Biochemist: Which surface does this minibinder cover? The target is a thiamine-binding protein domain-containing protein.

Target sequence: MTVIALLSVAPVIEDSMSEEVAKAVDALEAYDVEYETNPMGTVIEAEDADELFAAAQAAHEAVDGDRVSTVLKIDDKRGRDVSAEQKVDAVEDHLGRPATNTTRN

Starting binder: SNEEIRITKAKLKAYTDQYKKLLVRRAGYRAALAAGNGDPNYLRSKIDLDEFMIEMAREFIAVHQVILKALS

Folding the sequences together gives this model.
Amino acid sequence: MTVIALLSVAPVIEDSMSEEVAKAVDALEAYDVEYETNPMGTVIEAEDADELFAAAQAAHEAVDGDRVSTVLKIDDKRGRDVSAEQKVDAVEDHLGRPATNTTRN
Amino acid sequence: SNEEIRITKAKLKAYTDQYKKLLVRRAGYRAALAAGNGDPNYLRSKIDLDEFMIEMAREFIAVHQVILKALS
């Protein structure tokens, strides 16, 4: 299972935010996540939602400031692999044997 | 204000540039998947990531176009 999110964490200031954004991104290194920073924020991939939320919390807490603005949008696509496995299962029903060498039933 | 207009235009340019890059990257992953070049589970995961990012970029562009129109 893979959870994807867009994280935007920044102090509410008029000056360059690059140093504080770097602190948020650096905080992600402590977690088992993959990330990529872009103009919209930092895209994060995690194997489960618990790790994603922990990483996002750490990134939020790493930013210093009187006021910190954080947006986290999560895309948790839980049913994707089930649909693909259902198609394989239907083929196996027709074949009467495993249609693949994977460990999925 | 003129400063708000400048910032909004800069954001629009950045989001549009990112959107174009994502389209190219997704096309590359799709081509690799279709050609059987690489791990299909990895490639599908990267296509999903880029589709999410493309949707986000479209939304950011649309919102900032409205903001720019209102400021103008």

Structural biologist: Two binder helices cover a patch of strands and loops. Helix 2 lies across the target's Ile4, Leu6 and Val43, which are bordered by charged residues, while helix 1 meets its Pro39–Met40 loop. All structures and binding outcomes here are computed, not measured.

Biochemist: Call the best design so far the template. How does S45R affect binding?

Structural biologist: Predicted binding improves. On helix 2, Ser45 only grazes target Glu45, whereas the longer, positive arginine forms a salt bridge with it and rests against target Thr2. Binder Tyr19 also picks up target Arg97 and Pro98. This variant becomes the template.

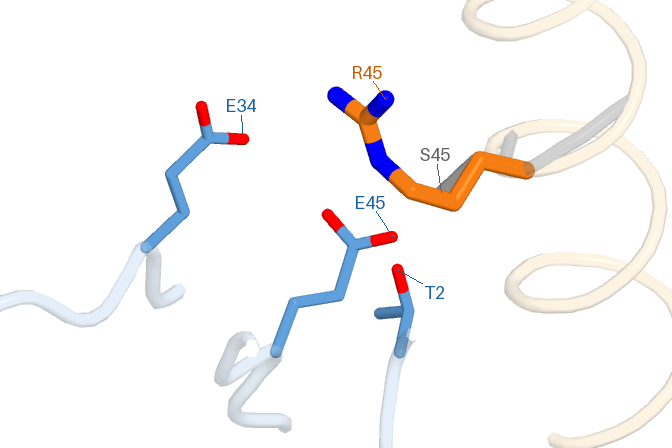
S45R beside target Thr2, Glu34 and Glu45, with the old side chain gray, the new one orange and target residues blue. Here and below, any dashes link polar atoms that lie close in one sampled model; the description keeps to bonds found in a majority of the models.

Biochemist: Should I prioritize F52L?

Structural biologist: No, predicted binding falls sharply. Phe52 on helix 2 spreads over target Ile4, Ala5, Leu6, Val43 and Asp75. With leucine, the binder cannot be placed reliably, so I can only infer that this patch needs the broad ring.

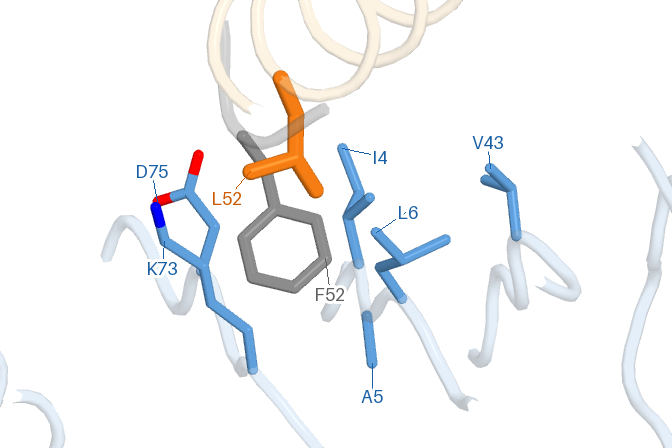
F52L with target Ile4, Ala5, Leu6, Val43, Lys73 and Asp75.

Biochemist: Would I be glad or sorry I ordered R30N?

Structural biologist: Neither; expected binding is about the same. Arg30 on helix 1 pairs with target Asp89 and Asp93, while asparagine finds no lasting partner. Binder Tyr19 loses its new contacts too, so both sets look dispensable. The template keeps Arg30.

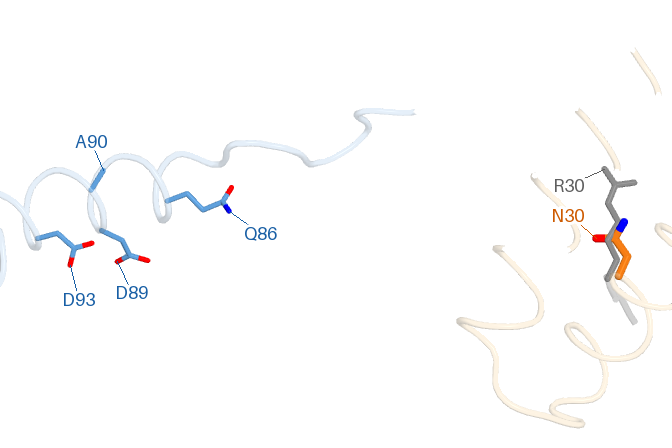
R30N with target Gln86, Asp89, Ala90 and Asp93.

Biochemist: What happens to binding in the A14L+L23R variant?

Structural biologist: It is predicted to go down. Both substitutions sit on helix 1. Position 14 touches target Pro39 either way, but arginine gives up Leu23's packing against target Glu92 and Gly96. Binder Tyr19 and Arg26 also lose some contacts. Neither substitution can be blamed alone, and neither is kept.

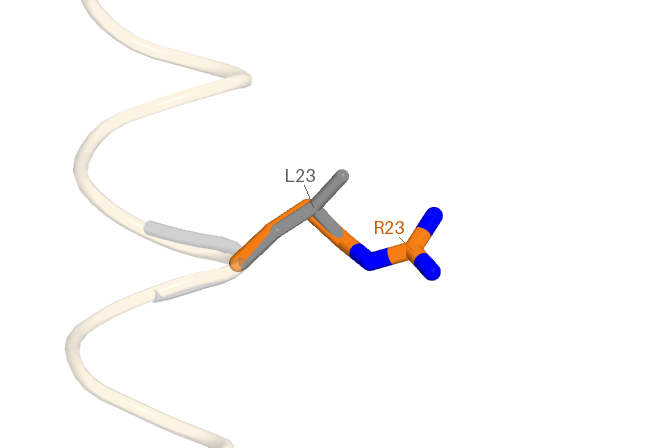
L23R, with no target residue near enough to draw.

Biochemist: Is E59F good or bad news?

Structural biologist: Bad news: modelled binding suffers greatly. Glu59 on helix 2 forms a salt bridge with target Lys73, which phenylalanine cannot do. That loss is a plausible cause, though the variant has no trustworthy pose to inspect.

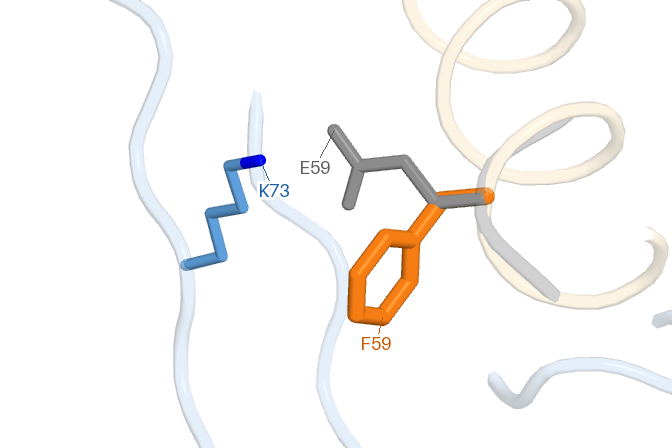
E59F laid onto the template's pose, beside target Lys73.

Biochemist: Characterise the effect of R26E+D48E.

Structural biologist: Predicted binding suffers. Reversing the charge at position 26 on helix 1 removes salt bridges to target Asp89 and Asp93. On helix 2, position 48 switches from target Lys77 to Arg80. The binder also shifts and its Tyr19 disengages, so the causes are entangled.

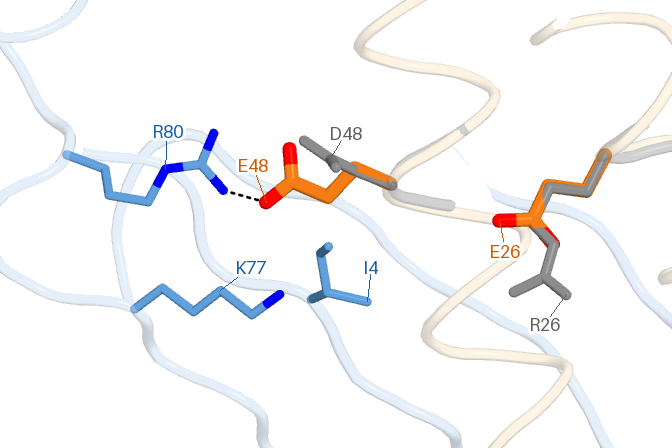
R26E+D48E with target Ile4, Lys77 and Arg80.

Biochemist: Does Q18L deserve priority?

Structural biologist: Yes, computed binding rises. Gln18 on helix 1 touches target Pro39; leucine instead lies against target Asn38 and Met40, and binder Met56 now reaches Met40 too. A nonpolar side chain probably suits this greasy loop. Binder Tyr19 loses its contacts, again suggesting they are optional. Leu18 joins the template.

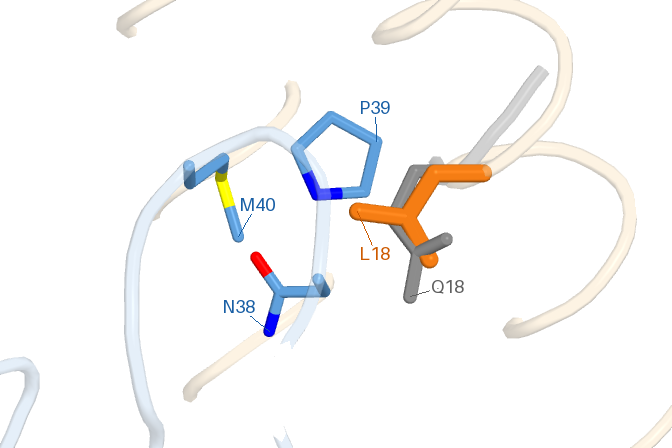
Q18L with target Asn38, Pro39 and Met40.

Biochemist: Would I be glad or sorry to have ordered M53L+M56N?

Structural biologist: Glad, going by the prediction: it improves binding. On helix 2, Leu53 keeps methionine's contact with target Val43. Asn56 retains those with target Leu6, Met40 and Lys73, and adds a hydrogen bond to the lysine. As the binder shifts, its Phe52 gains target Val43 and its Ala57 gains Met40, while its Phe60 leaves Leu6. I cannot divide the credit, and both substitutions enter the template.

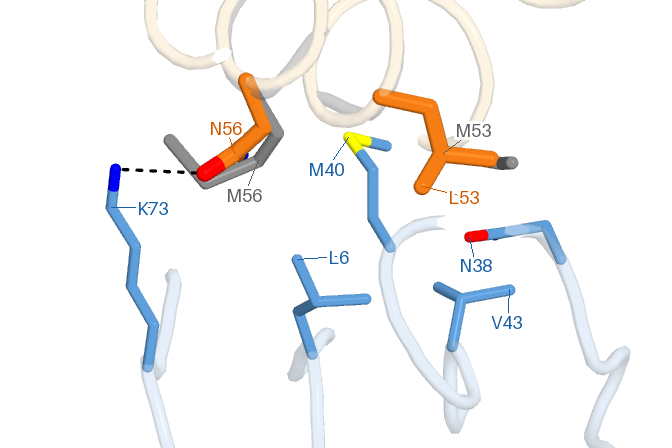
M53L+M56N with target Leu6, Asn38, Met40, Val43 and Lys73.

Biochemist: What happens with F52V?

Structural biologist: Binding is expected to drop steeply. Valine holds on to target Ile4 and Asp75 but loses Ala5, Leu6 and Val43. As with leucine, a smaller aliphatic group seems unable to cover what the ring does.

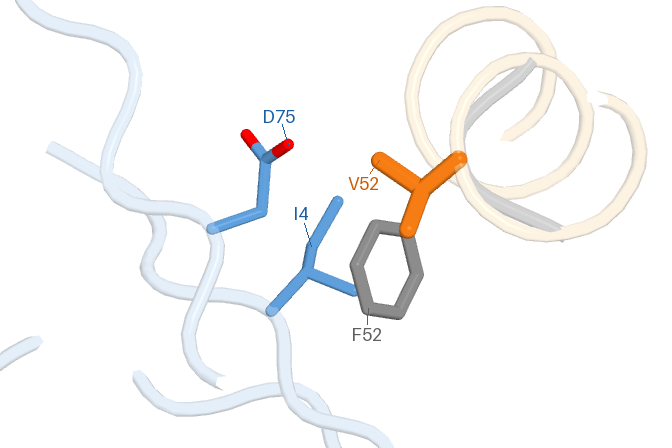
F52V with target Ile4 and Asp75.

Biochemist: What's the news on N56A?

Structural biologist: Bad: predicted binding weakens. Alanine touches only target Met40, giving up Leu6 and Lys73, hydrogen bond included. The binder moves, and its Phe52 leaves target Val43. A methyl group is probably too short here.

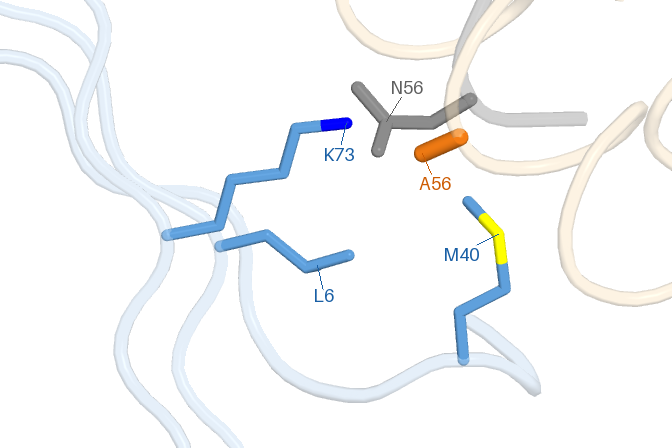
N56A with target Leu6, Met40 and Lys73.

Biochemist: How would you characterise N56V?

Structural biologist: Modelled binding suffers. Valine reaches target Met40 and Lys73, but misses Leu6 and cannot make the hydrogen bond. Binder Phe52 loses target Val43, and a new salt bridge from binder Asp48 to target Arg80 apparently does not compensate.

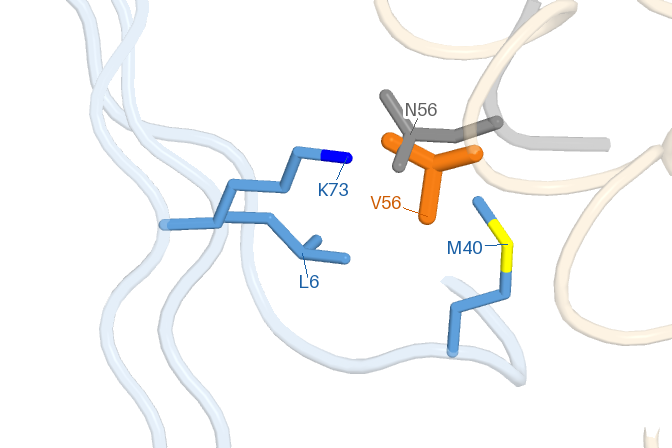
N56V with target Leu6, Met40 and Lys73.

Biochemist: Should I prioritize F60Y?

Structural biologist: No particular reason to; predicted binding is essentially unchanged. Either ring on helix 2 rests on target Met40, although the pose shifts. The hydroxyl seems tolerated without adding anything, so Phe60 stays.

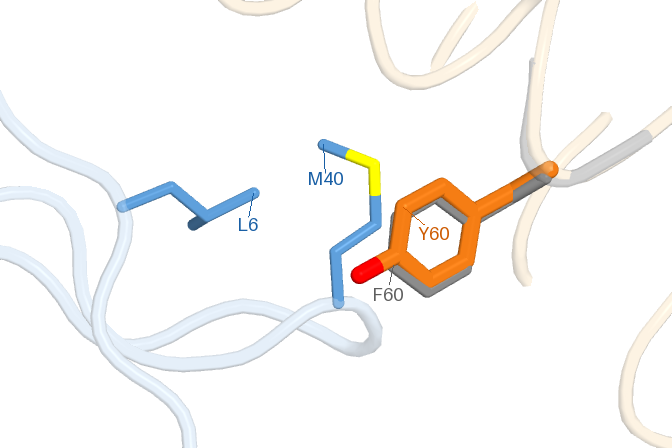
F60Y with target Leu6 and Met40.

Biochemist: How would I feel about ordering Y15I?

Structural biologist: Probably sorry; computed binding gets worse. Tyr15 on helix 1 spans target Pro39 and Met40, whereas isoleucine meets only Met40. The binder shifts, with its Leu18 losing target Met40 and its Phe52 losing Val43. The tyrosine may help seat both helices.

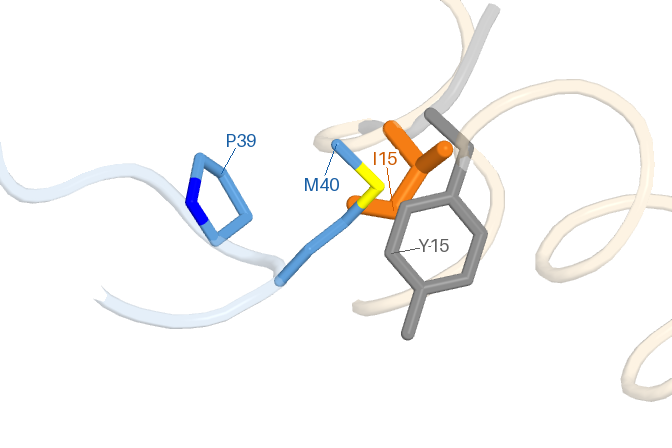
Y15I with target Pro39 and Met40.

Biochemist: What happens in the N56D variant?

Structural biologist: Predicted binding goes down a long way. Aspartate keeps target Met40 and forms a salt bridge with Lys73, but loses Leu6. Binder Phe52 and Phe60 also lose target Val43 and Met40, respectively. Perhaps stripping water from a charge beside nonpolar residues costs more than the ion pair repays.

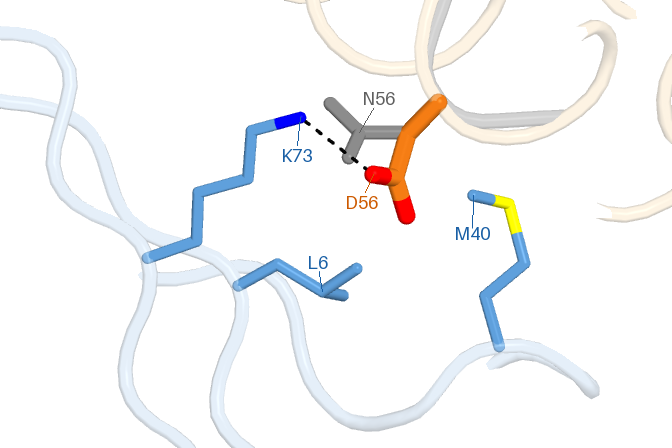
N56D with target Leu6, Met40 and Lys73.

Biochemist: Is L53W good or bad news?

Structural biologist: Very bad: expected binding falls heavily. Leucine touches just target Val43, while tryptophan adds Leu6, Asn38, Met40 and Thr42. Yet the pose shifts, separating binder Ala14 from target Pro39, binder Arg45 from target Thr2, and binder Lys46 from target Glu34. The bulky ring probably acts as a wedge, gaining contacts at the expense of the wider fit.

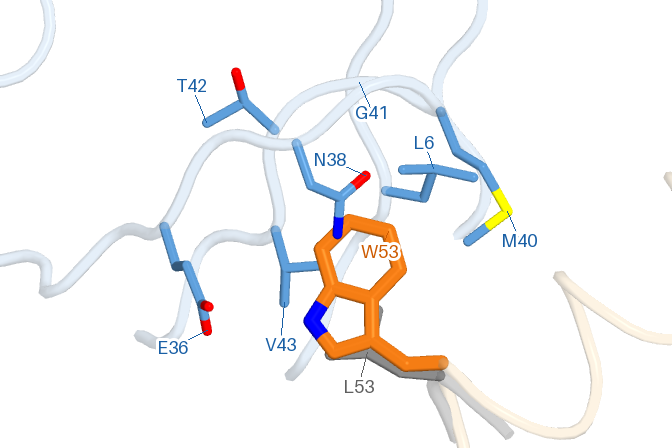
L53W with target residues including Leu6, Asn38, Met40, Thr42 and Val43.

Biochemist: Describe the effect of F60W.

Structural biologist: Predicted binding suffers. Both rings lie against target Met40, and the contacts do not explain the difference.

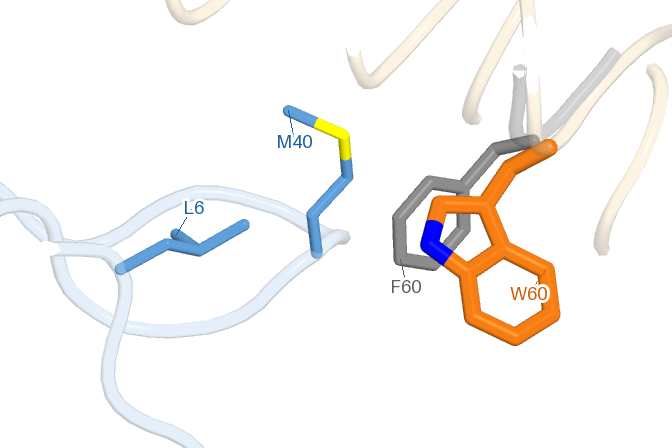
F60W with target Leu6 and Met40.

Biochemist: Should Y15M be a priority?

Structural biologist: No, modelled binding falls sharply. Methionine still touches target Pro39 and Met40, but binder Leu18 loses target Met40 and binder Phe52 loses target Val43. As with isoleucine, the missing ring may unsettle the packing, though the contacts leave the larger drop unexplained.

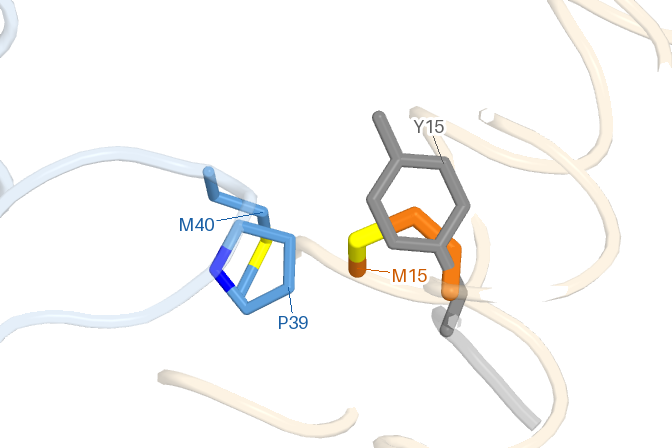
Y15M with target Pro39 and Met40.

Biochemist: Which design comes out best overall?

Structural biologist: The template carrying Q18L+S45R+M53L+M56N. It is predicted to bind far better than the start, with a confidently modelled interface.

Its sequence: SNEEIRITKAKLKAYTDLYKKLLVRRAGYRAALAAGNGDPNYLRRKIDLDEFLIENAREFIAVHQVILKALS

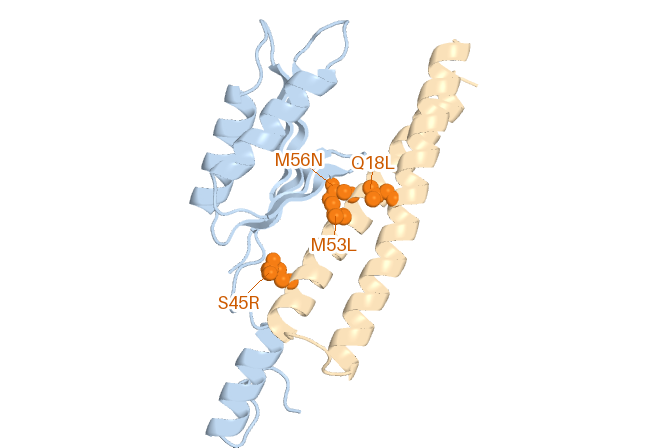
The whole final complex, with the target pale blue, the binder pale orange and side chains that differ from the start as orange spheres.

Biochemist: So what does this target want from a binder?

Structural biologist: The predictions favor a closely fitted, mostly nonpolar core. Over the target's strands, that means the binder's aromatic Phe52, flanked by Leu49 and Leu53. Against the target's Pro39–Met40 loop, they favor binder Tyr15 and Leu18, with phenylalanine or tyrosine at 60. At binder position 56, neutral asparagine both packs and hydrogen-bonds to target Lys73, and it outranks alanine, valine and aspartate.

Around that core they favor complementary charges, especially binder Arg45 facing target Glu45 and binder Glu59 facing target Lys73. They argue against replacing the binder's rings at 15 or 52 with aliphatic side chains, putting tryptophan at 53 or 60, or trading Glu59 for phenylalanine. An added contact or salt bridge seems to help only when the core still fits.